# A minibinder against L-rhamnose 1-epimerase

The starting design is a 74-residue minibinder that sets three helices against L-rhamnose 1-epimerase from Actinomycetes. Nothing here is measured: structures and outcomes alike are computed predictions.

Target sequence: MTADGHERYAFRLQVSPDRLTEYARRHAEVWPEMLQALHDSGWHSYSLFASPDGLLVGYVEAISLESAQAAMARTDVNARWQASMAEFFSSLDGTPPDEGFELLTQVFNLEAQLGLPGGGRYPTPHTTTTEEAS

Starting design: STLMEQYRARQLEIMYRVIDAESDEEADRLIAELDRAKEQAKRELPDDEFREVMNQLRAEYFFTMMMGIRPPVQ

Folding the sequences together gives this model.
Amino acid sequence: MTADGHERYAFRLQVSPDRLTEYARRHAEVWPEMLQALHDSGWHSYSLFASPDGLLVGYVEAISLESAQAAMARTDVNARWQASMAEFFSSLDGTPPDEGFELLTQVFNLEAQLGLPGGGRYPTPHTTTTEEAS
Amino acid sequence: STLMEQYRARQLEIMYRVIDAESDEEADRLIAELDRAKEQAKRELPDDEFREVMNQLRAEYFFTMMMGIRPPVQ
Repeated sequence: MTADGHERYAFRLQVSPDRLTEYARRHAEVWPEMLQALHDSGWHSYSLFASPDGLLVGYVEAISLESAQAAMARTDVNARWQASMAEFFSSLDGTPPDEGFELLTQVFNLEAQLGLPGGGRYPTPHTTTTEEAS
Repeated sequence: STLMEQYRARQLEIMYRVIDAESDEEADRLIAELDRAKEQAKRELPDDEFREVMNQLRAEYFFTMMMGIRPPVQ
């Protein structure tokens, strides 16, 4: 949890390497209405990072990711944006369309280990409910 | 577990009702219901199962938002 009470989320997904340049170009010019909707829906510090092999890594902060997703999903601009982006993720030959998307687990945060504001709390190493010593 | 699957299905149903709500007031009530269902799951599931079910749900919500595709309710 950040100092503002936000949780940290990271995810990965894949686009075809031959489509990556166009995907990145589209994100350099995100529609102002889409930017405003993301901000108003509670998406903070939202960044996308790309590798030349088409791997995308996303990072975002939100009080509740699922609530931010729900608010975003209701907007008309999101529906238009996602339709415009569908070409990067669709397949007509039966290839699974969800290949590569995954939410990632946070395994380290510096400020959390230092006990500083904005670090939040990590699960302790070796903590499992099935191995409880107490 | 079966309890994990029940909460997953319940949460997805509420999410689709939020998306389909005809007014902002109805959507707000349903988002509050989504939050209450999450808190109930947090109390009733072991921590590792709660974390897993929520991450599965967040991935499914992301696909719905990104792809415009609604998976079948199971």

Binder helices 1 and 2 lie along the target helix that carries E66, Q69, A70 and R74, and the loop between them meets R74. Helix 3 passes target E66 and Q69 and reaches a hydrophobic patch that includes Y9, F11, L13, F89 and F101. Each trial makes substitutions in the template, meaning the best design so far, and is compared with it.

## Trial 1: R58E

Binder R58, in helix 3, rests against target Y9, L65 and L103, forms a salt bridge with E66 and has a backbone hydrogen bond with Q69. With R58E in place, the binder is predicted to bind far worse. It cannot be placed reliably on the target. The charge reversal probably turns attraction to E66 into repulsion, and the shorter side chain offers less packing.

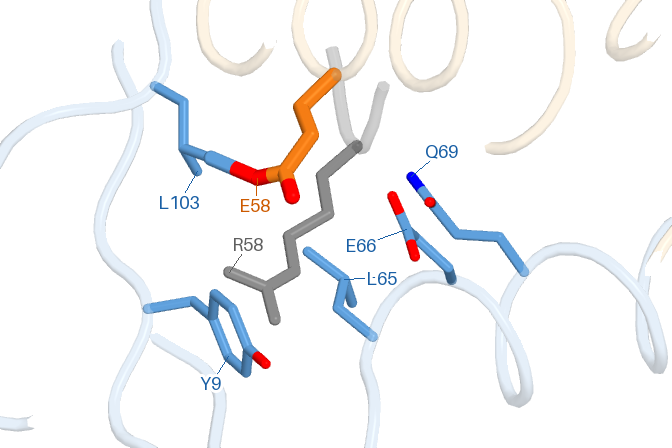
R58E, with the old side chain in gray, the new one in orange and target Y9, L65, E66, Q69 and L103 in blue. The close-ups each come from a single predicted structure, whose polar contacts are dashed; a bond that most other predictions lack is treated as absent in the text.

## Trial 2: I19V+A59R

Binder I19, in helix 1, contacts target A73, and binder A59, in helix 3, contacts F101. For the binder carrying I19V+A59R, predicted association is about on par with the template, which stays. The pose shifts, and V19 only grazes A73 and R74. R59 keeps F101 and hydrogen-bonds to the backbone of target D98. Small gains and losses may cancel.

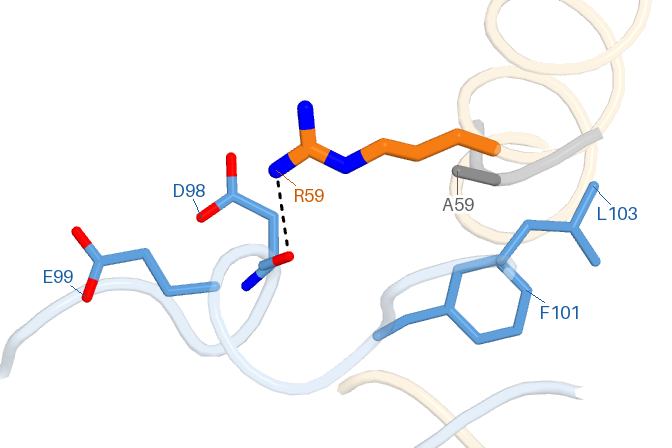
A59R beside target D98, E99, F101 and L103.

## Trial 3: A59K

A59K alone replaces the small binder side chain next to target F101 with a long, positive one. This variant is expected to bind much like the template and is not kept. K59 only brushes D98 and F101, while binder M15 loses target Q69 and binder F62 loses F11. Position 59 seems to tolerate a long basic residue without profiting from it.

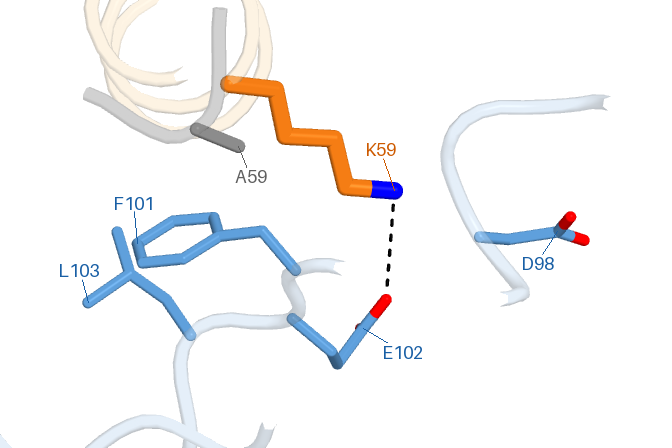
A59K beside target D98, F101, E102 and L103.

## Trial 4: M15H

Binder M15, in helix 1, lies against target Q69 and A70. In the M15H variant, modelled binding is stronger than in the template, and the substitution is carried forward. H15 keeps both partners, while binder N55 gains contact with target L103 and binder R58 adds packing against E66. A compact polar ring may suit Q69 and let helix 3 settle closer.

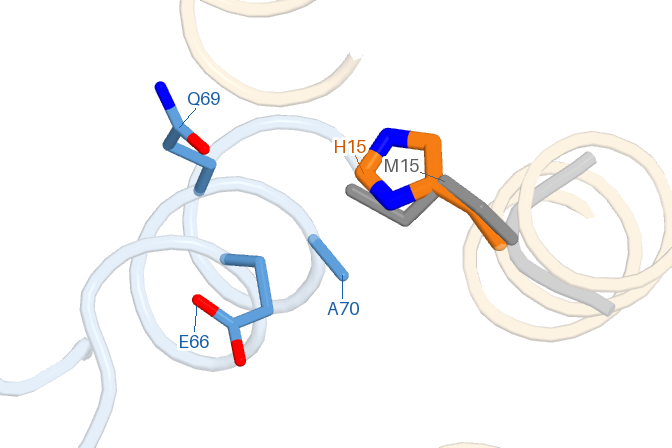
M15H beside target E66, Q69 and A70.

## Trial 5: F63L

In the current template, binder F63 in helix 3 touches target P96 and P97. With F63L in place, the binder is predicted to bind better, and it becomes the template. L63 sits against P97 and F101. Binder R58 gains a hydrogen bond to target Y9, and binder M65 a backbone hydrogen bond with N78. The smaller leucine plausibly fits this target loop more easily than a rigid ring.

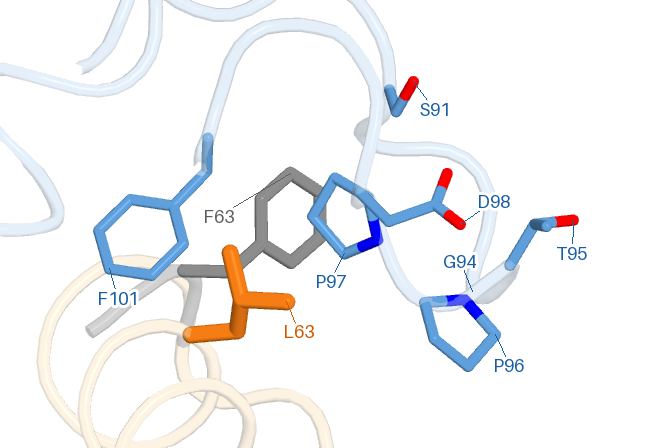
F63L beside target P96, P97, D98 and F101.

## Trial 6: I19Y+I69Y

Binder I19 now touches target A73 and R74, whereas I69, in the binder's tail, has no lasting target contact. For I19Y+I69Y, computed association is disfavored relative to the template. Y19 retains only A73, and Y69 finds no regular partner. Tyrosine may be too bulky at position 19, but the effects of the two substitutions cannot be separated.

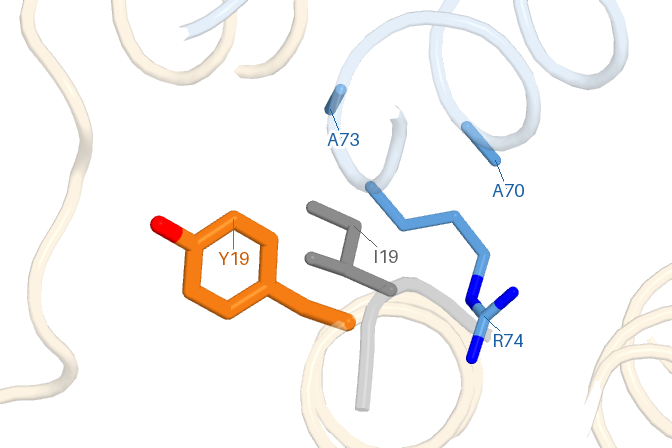
I19Y beside target A70, A73 and R74.

## Trial 7: A21V

Binder A21, in the loop after helix 1, makes a backbone hydrogen bond to target R74. The A21V binder is expected to hold the target far more loosely. The hydrogen bond survives, but the pose moves: binder I19 loses R74 and binder D35 gains a hydrogen bond to target S64. A branched side chain may strain or crowd this turn.

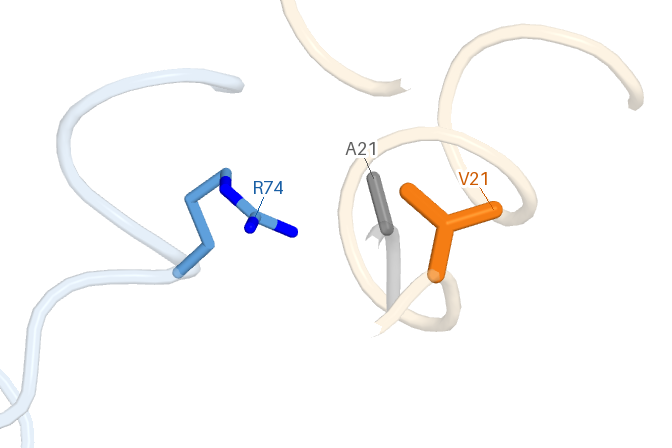
A21V beside target R74.

## Trial 8: I31Q

Binder I31, in helix 2, makes only glancing contact with target S67. In the I31Q variant, predicted binding is far weaker than in the template. No dependable bound arrangement emerges. So light a contact does not explain the loss; isoleucine may instead support the binder's own hydrophobic packing, which polar glutamine would disturb.

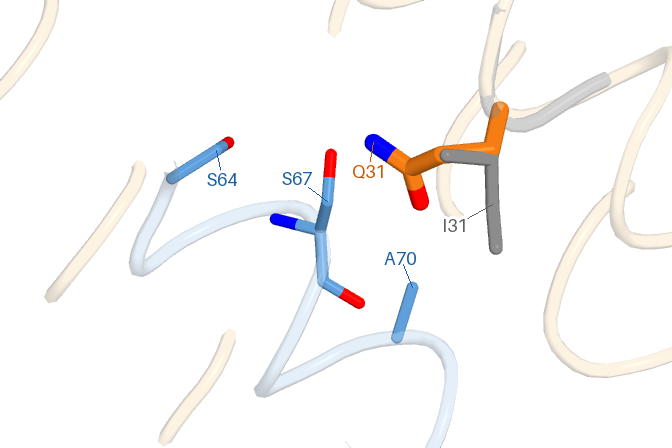
I31Q laid onto the template's pose, beside target S64, S67 and A70.

## Trial 9: A21Y+I69Y

This trial puts tyrosine at binder A21, whose backbone bonds to target R74, and at binder I69, which lacks a consistent partner. With A21Y+I69Y in place, the binder is predicted to bind far worse. Its position on the target becomes uncertain. Neither substitution is isolated, though A21V suggests that extra bulk at position 21 contributes.

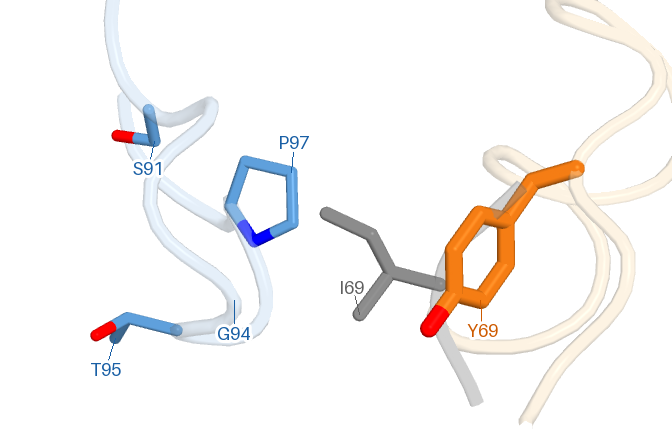
I69Y laid onto the template's pose, beside target S91, G94, T95 and P97.

## Trial 10: H15N+F62Y

Binder H15 contacts target Q69 and A70, and binder F62, in helix 3, nestles among F11, W43, L65 and F101. For H15N+F62Y, modelled association is strongly disfavored relative to the template. The complex is too uncertain for its contacts to be read. Asparagine may cover too little surface, the tyrosine hydroxyl may be costly to bury in a nonpolar pocket, or both.

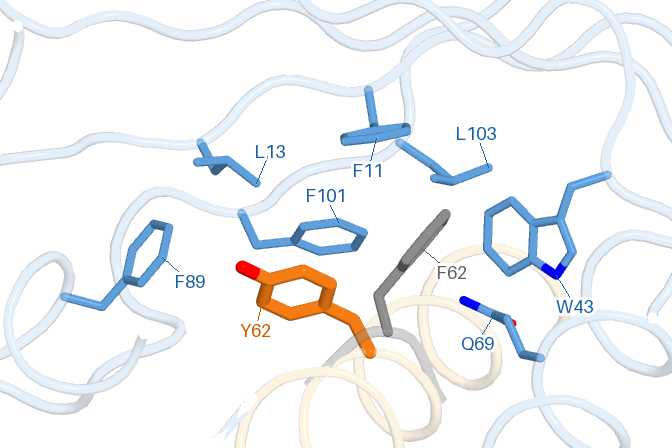
F62Y among target F11, L13, W43, F89 and F101.

## Trial 11: A27R

Binder A27, in helix 2, lies against target R74. The A27R binder is expected to attach far more loosely than the template. It finds no well-defined seat on the target. Arginine probably crowds R74 and brings a like charge close to it, where alanine leaves room.

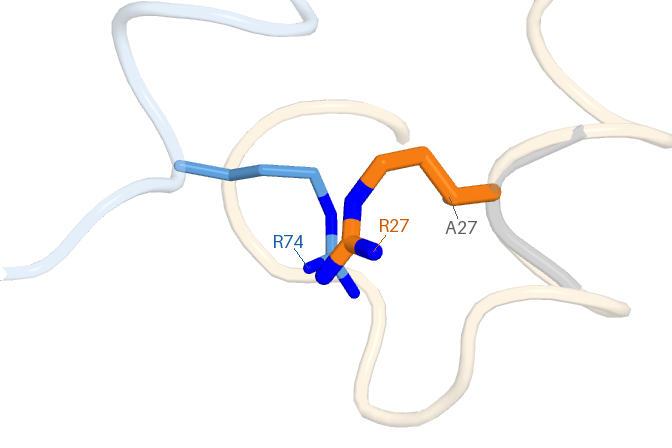
A27R laid onto the template's pose, beside target R74.

## Trial 12: K38M+F62M

Binder K38, in helix 2, runs alongside target E66 and forms a salt bridge with it, while binder F62 fills the pocket of F11, W43, L65 and F101. In the K38M+F62M variant, computed binding is far weaker than in the template. No reliable placement results. Losing the charge pair or the aromatic ring could each be responsible.

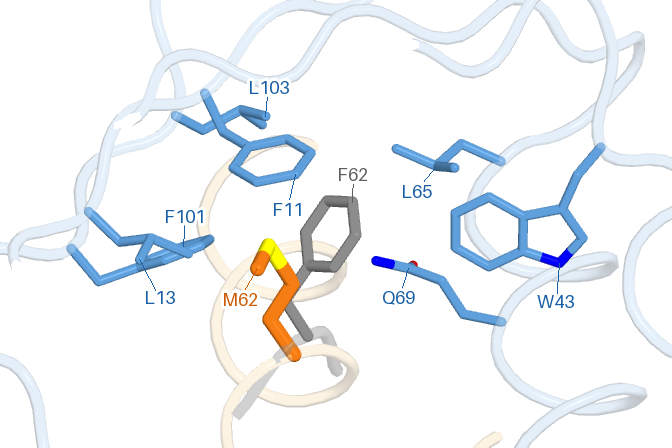
F62M laid onto the template's pose, among target F11, W43, L65 and F101.

## Trial 13: V18I

Binder V18, in helix 1, touches target A70 and makes a backbone hydrogen bond to R74. With V18I in place, predicted binding is about the same, so valine stays. I18 keeps both interactions and adds packing against R74, but binder I19 and S23 lose their contacts with that residue. The extra carbon appears merely to redistribute the hold on R74.

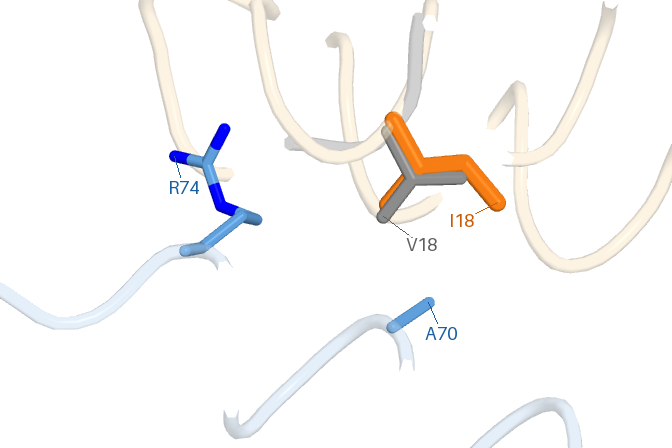
V18I beside target A70 and R74.

## Trial 14: Y61L

Binder Y61, in helix 3, lies across target E66 and Q69. For the binder carrying Y61L, predicted association is strongly disfavored relative to the template. L61 scarcely reaches Q69, and the pose shifts. Binder M65 picks up Q69, but H15 loses it, I19 loses R74, and R58 loses its hydrogen bond to Y9. The broad ring probably helps set the binder's position against the target helix.

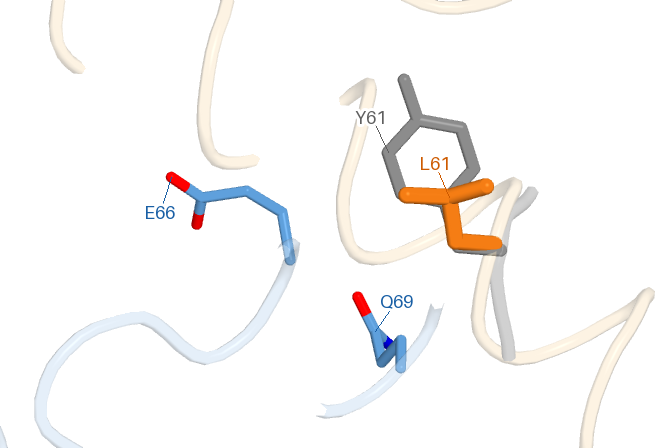
Y61L beside target E66 and Q69.

## Trial 15: F62W

F62W enlarges the binder ring that sits among target F11, W43, L65 and F101. This variant is expected to bind more loosely than the template. W62 reaches L13 but keeps only F101 of the earlier partners. Binder R58 loses its hydrogen bond to target Y9, and binder M67 loses F89. Tryptophan seems too large to sit where phenylalanine does.

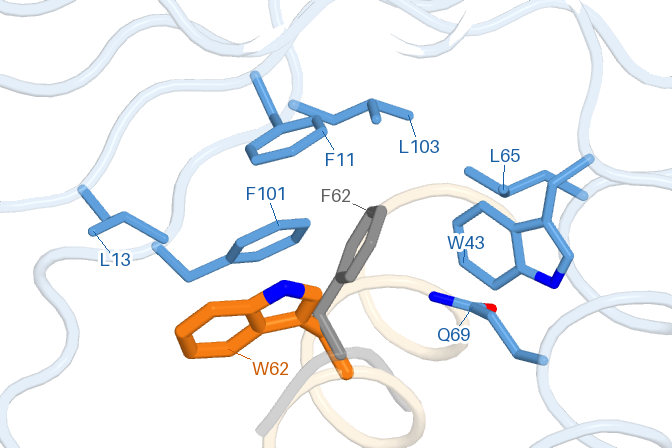
F62W among target F11, L13, W43, L65 and F101.

## Trial 16: A27Q+R58L

Binder A27 adjoins target R74, while binder R58 makes polar bonds with Y9, E66 and Q69 and leans on L65 and L103. In the A27Q+R58L variant, modelled binding is far weaker than in the template. The binder's placement is unresolved. Leucine cannot supply the salt bridge, and glutamine may crowd R74. Both explanations fit the earlier single substitutions, but neither is isolated here.

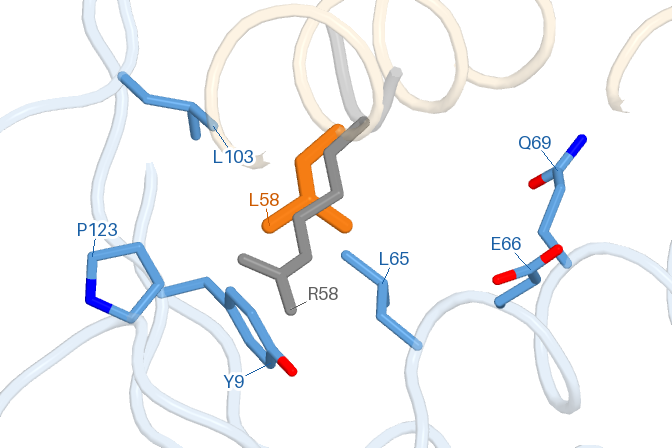
R58L beside target Y9, L65, E66, Q69 and L103.

## Trial 17: M67F

Binder M67, at the end of helix 3, touches target F89 and P97. With M67F in place, the binder is predicted to bind better, and it becomes the template. F67 keeps both contacts and adds L13 and D98. Binder M66 also reaches L13, and binder A59 and F62 meet target L103 as R58 leaves it. The ring likely fills this end of the hydrophobic patch more completely.

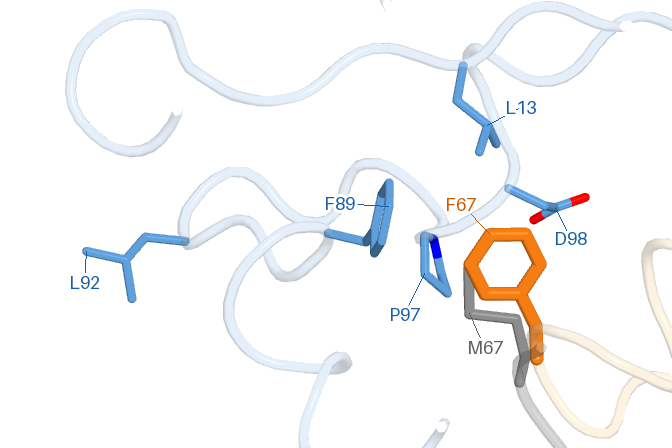
M67F among target L13, F89, L92, P97 and D98.

## Trial 18: M4R+I19V

In binder helix 1, M4 has no persistent target contact, and I19 touches target A73 and R74. For M4R+I19V, computed association is favored over the template, and both substitutions are kept. R4 also lacks a steady partner, and V19 touches only A73. Binder R58 gains packing against target E66, while D35 loses its hydrogen bond to S67 and A59 loses L103. These contacts do not clearly explain the gain, and neither substitution can be credited alone.

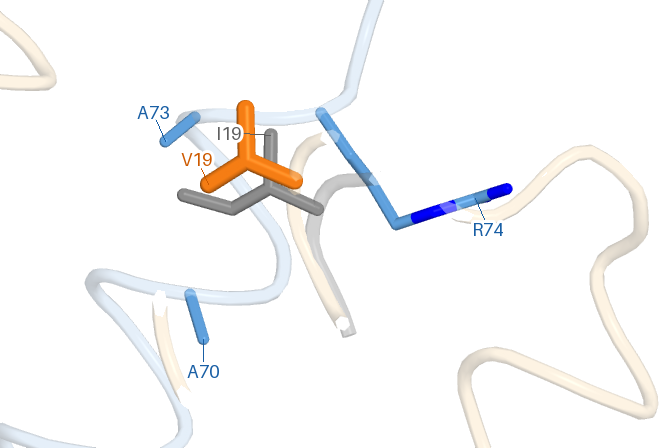
I19V beside target A70, A73 and R74.

## The best design and what the target wants

The best design carries M4R+M15H+I19V+F63L+M67F. It is predicted to bind far better than the starting design, with a confidently modelled interface.

Final design: STLREQYRARQLEIHYRVVDAESDEEADRLIAELDRAKEQAKRELPDDEFREVMNQLRAEYFLTMMFGIRPPVQ

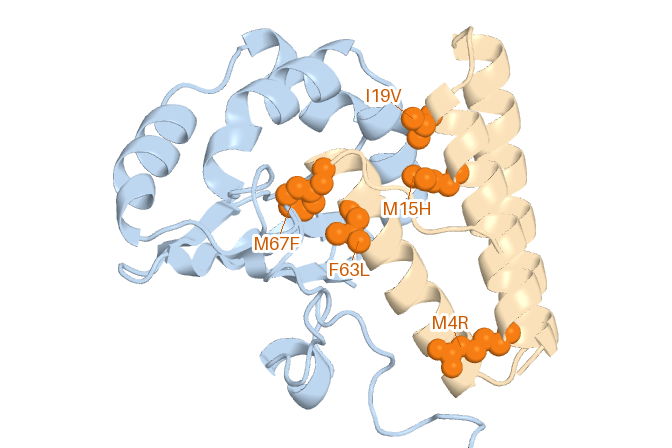
The final complex, with the target in pale blue, the binder in pale orange and side chains that differ from the start as orange spheres.

Along the target helix, the predictions favor complementary charges: binder R58 and K38 against target E66, and binder D24 against R74, although only R58 is tested alone. They also favor rings beside target Q69, namely histidine at binder position 15 and tyrosine at 61. Around R74 they favor alanine at binder 21 and 27, and valine or isoleucine at 18 and 19.

On the hydrophobic patch, the predictions favor a size matched to each site: phenylalanine at binder 62 for the pocket of target F11, W43, L65 and F101, leucine at 63 beside F101, and phenylalanine at 67 against L13 and F89. Binder position 59 accepts lysine with little change.

The predictions disfavor a negative charge at binder 58, added bulk at 21, arginine at 27, leucine at 61 and tryptophan at 62. They also disfavor glutamine in place of binder I31, which meets target A71 in the final design, so even a residue with little direct contact can matter to the modelled interface.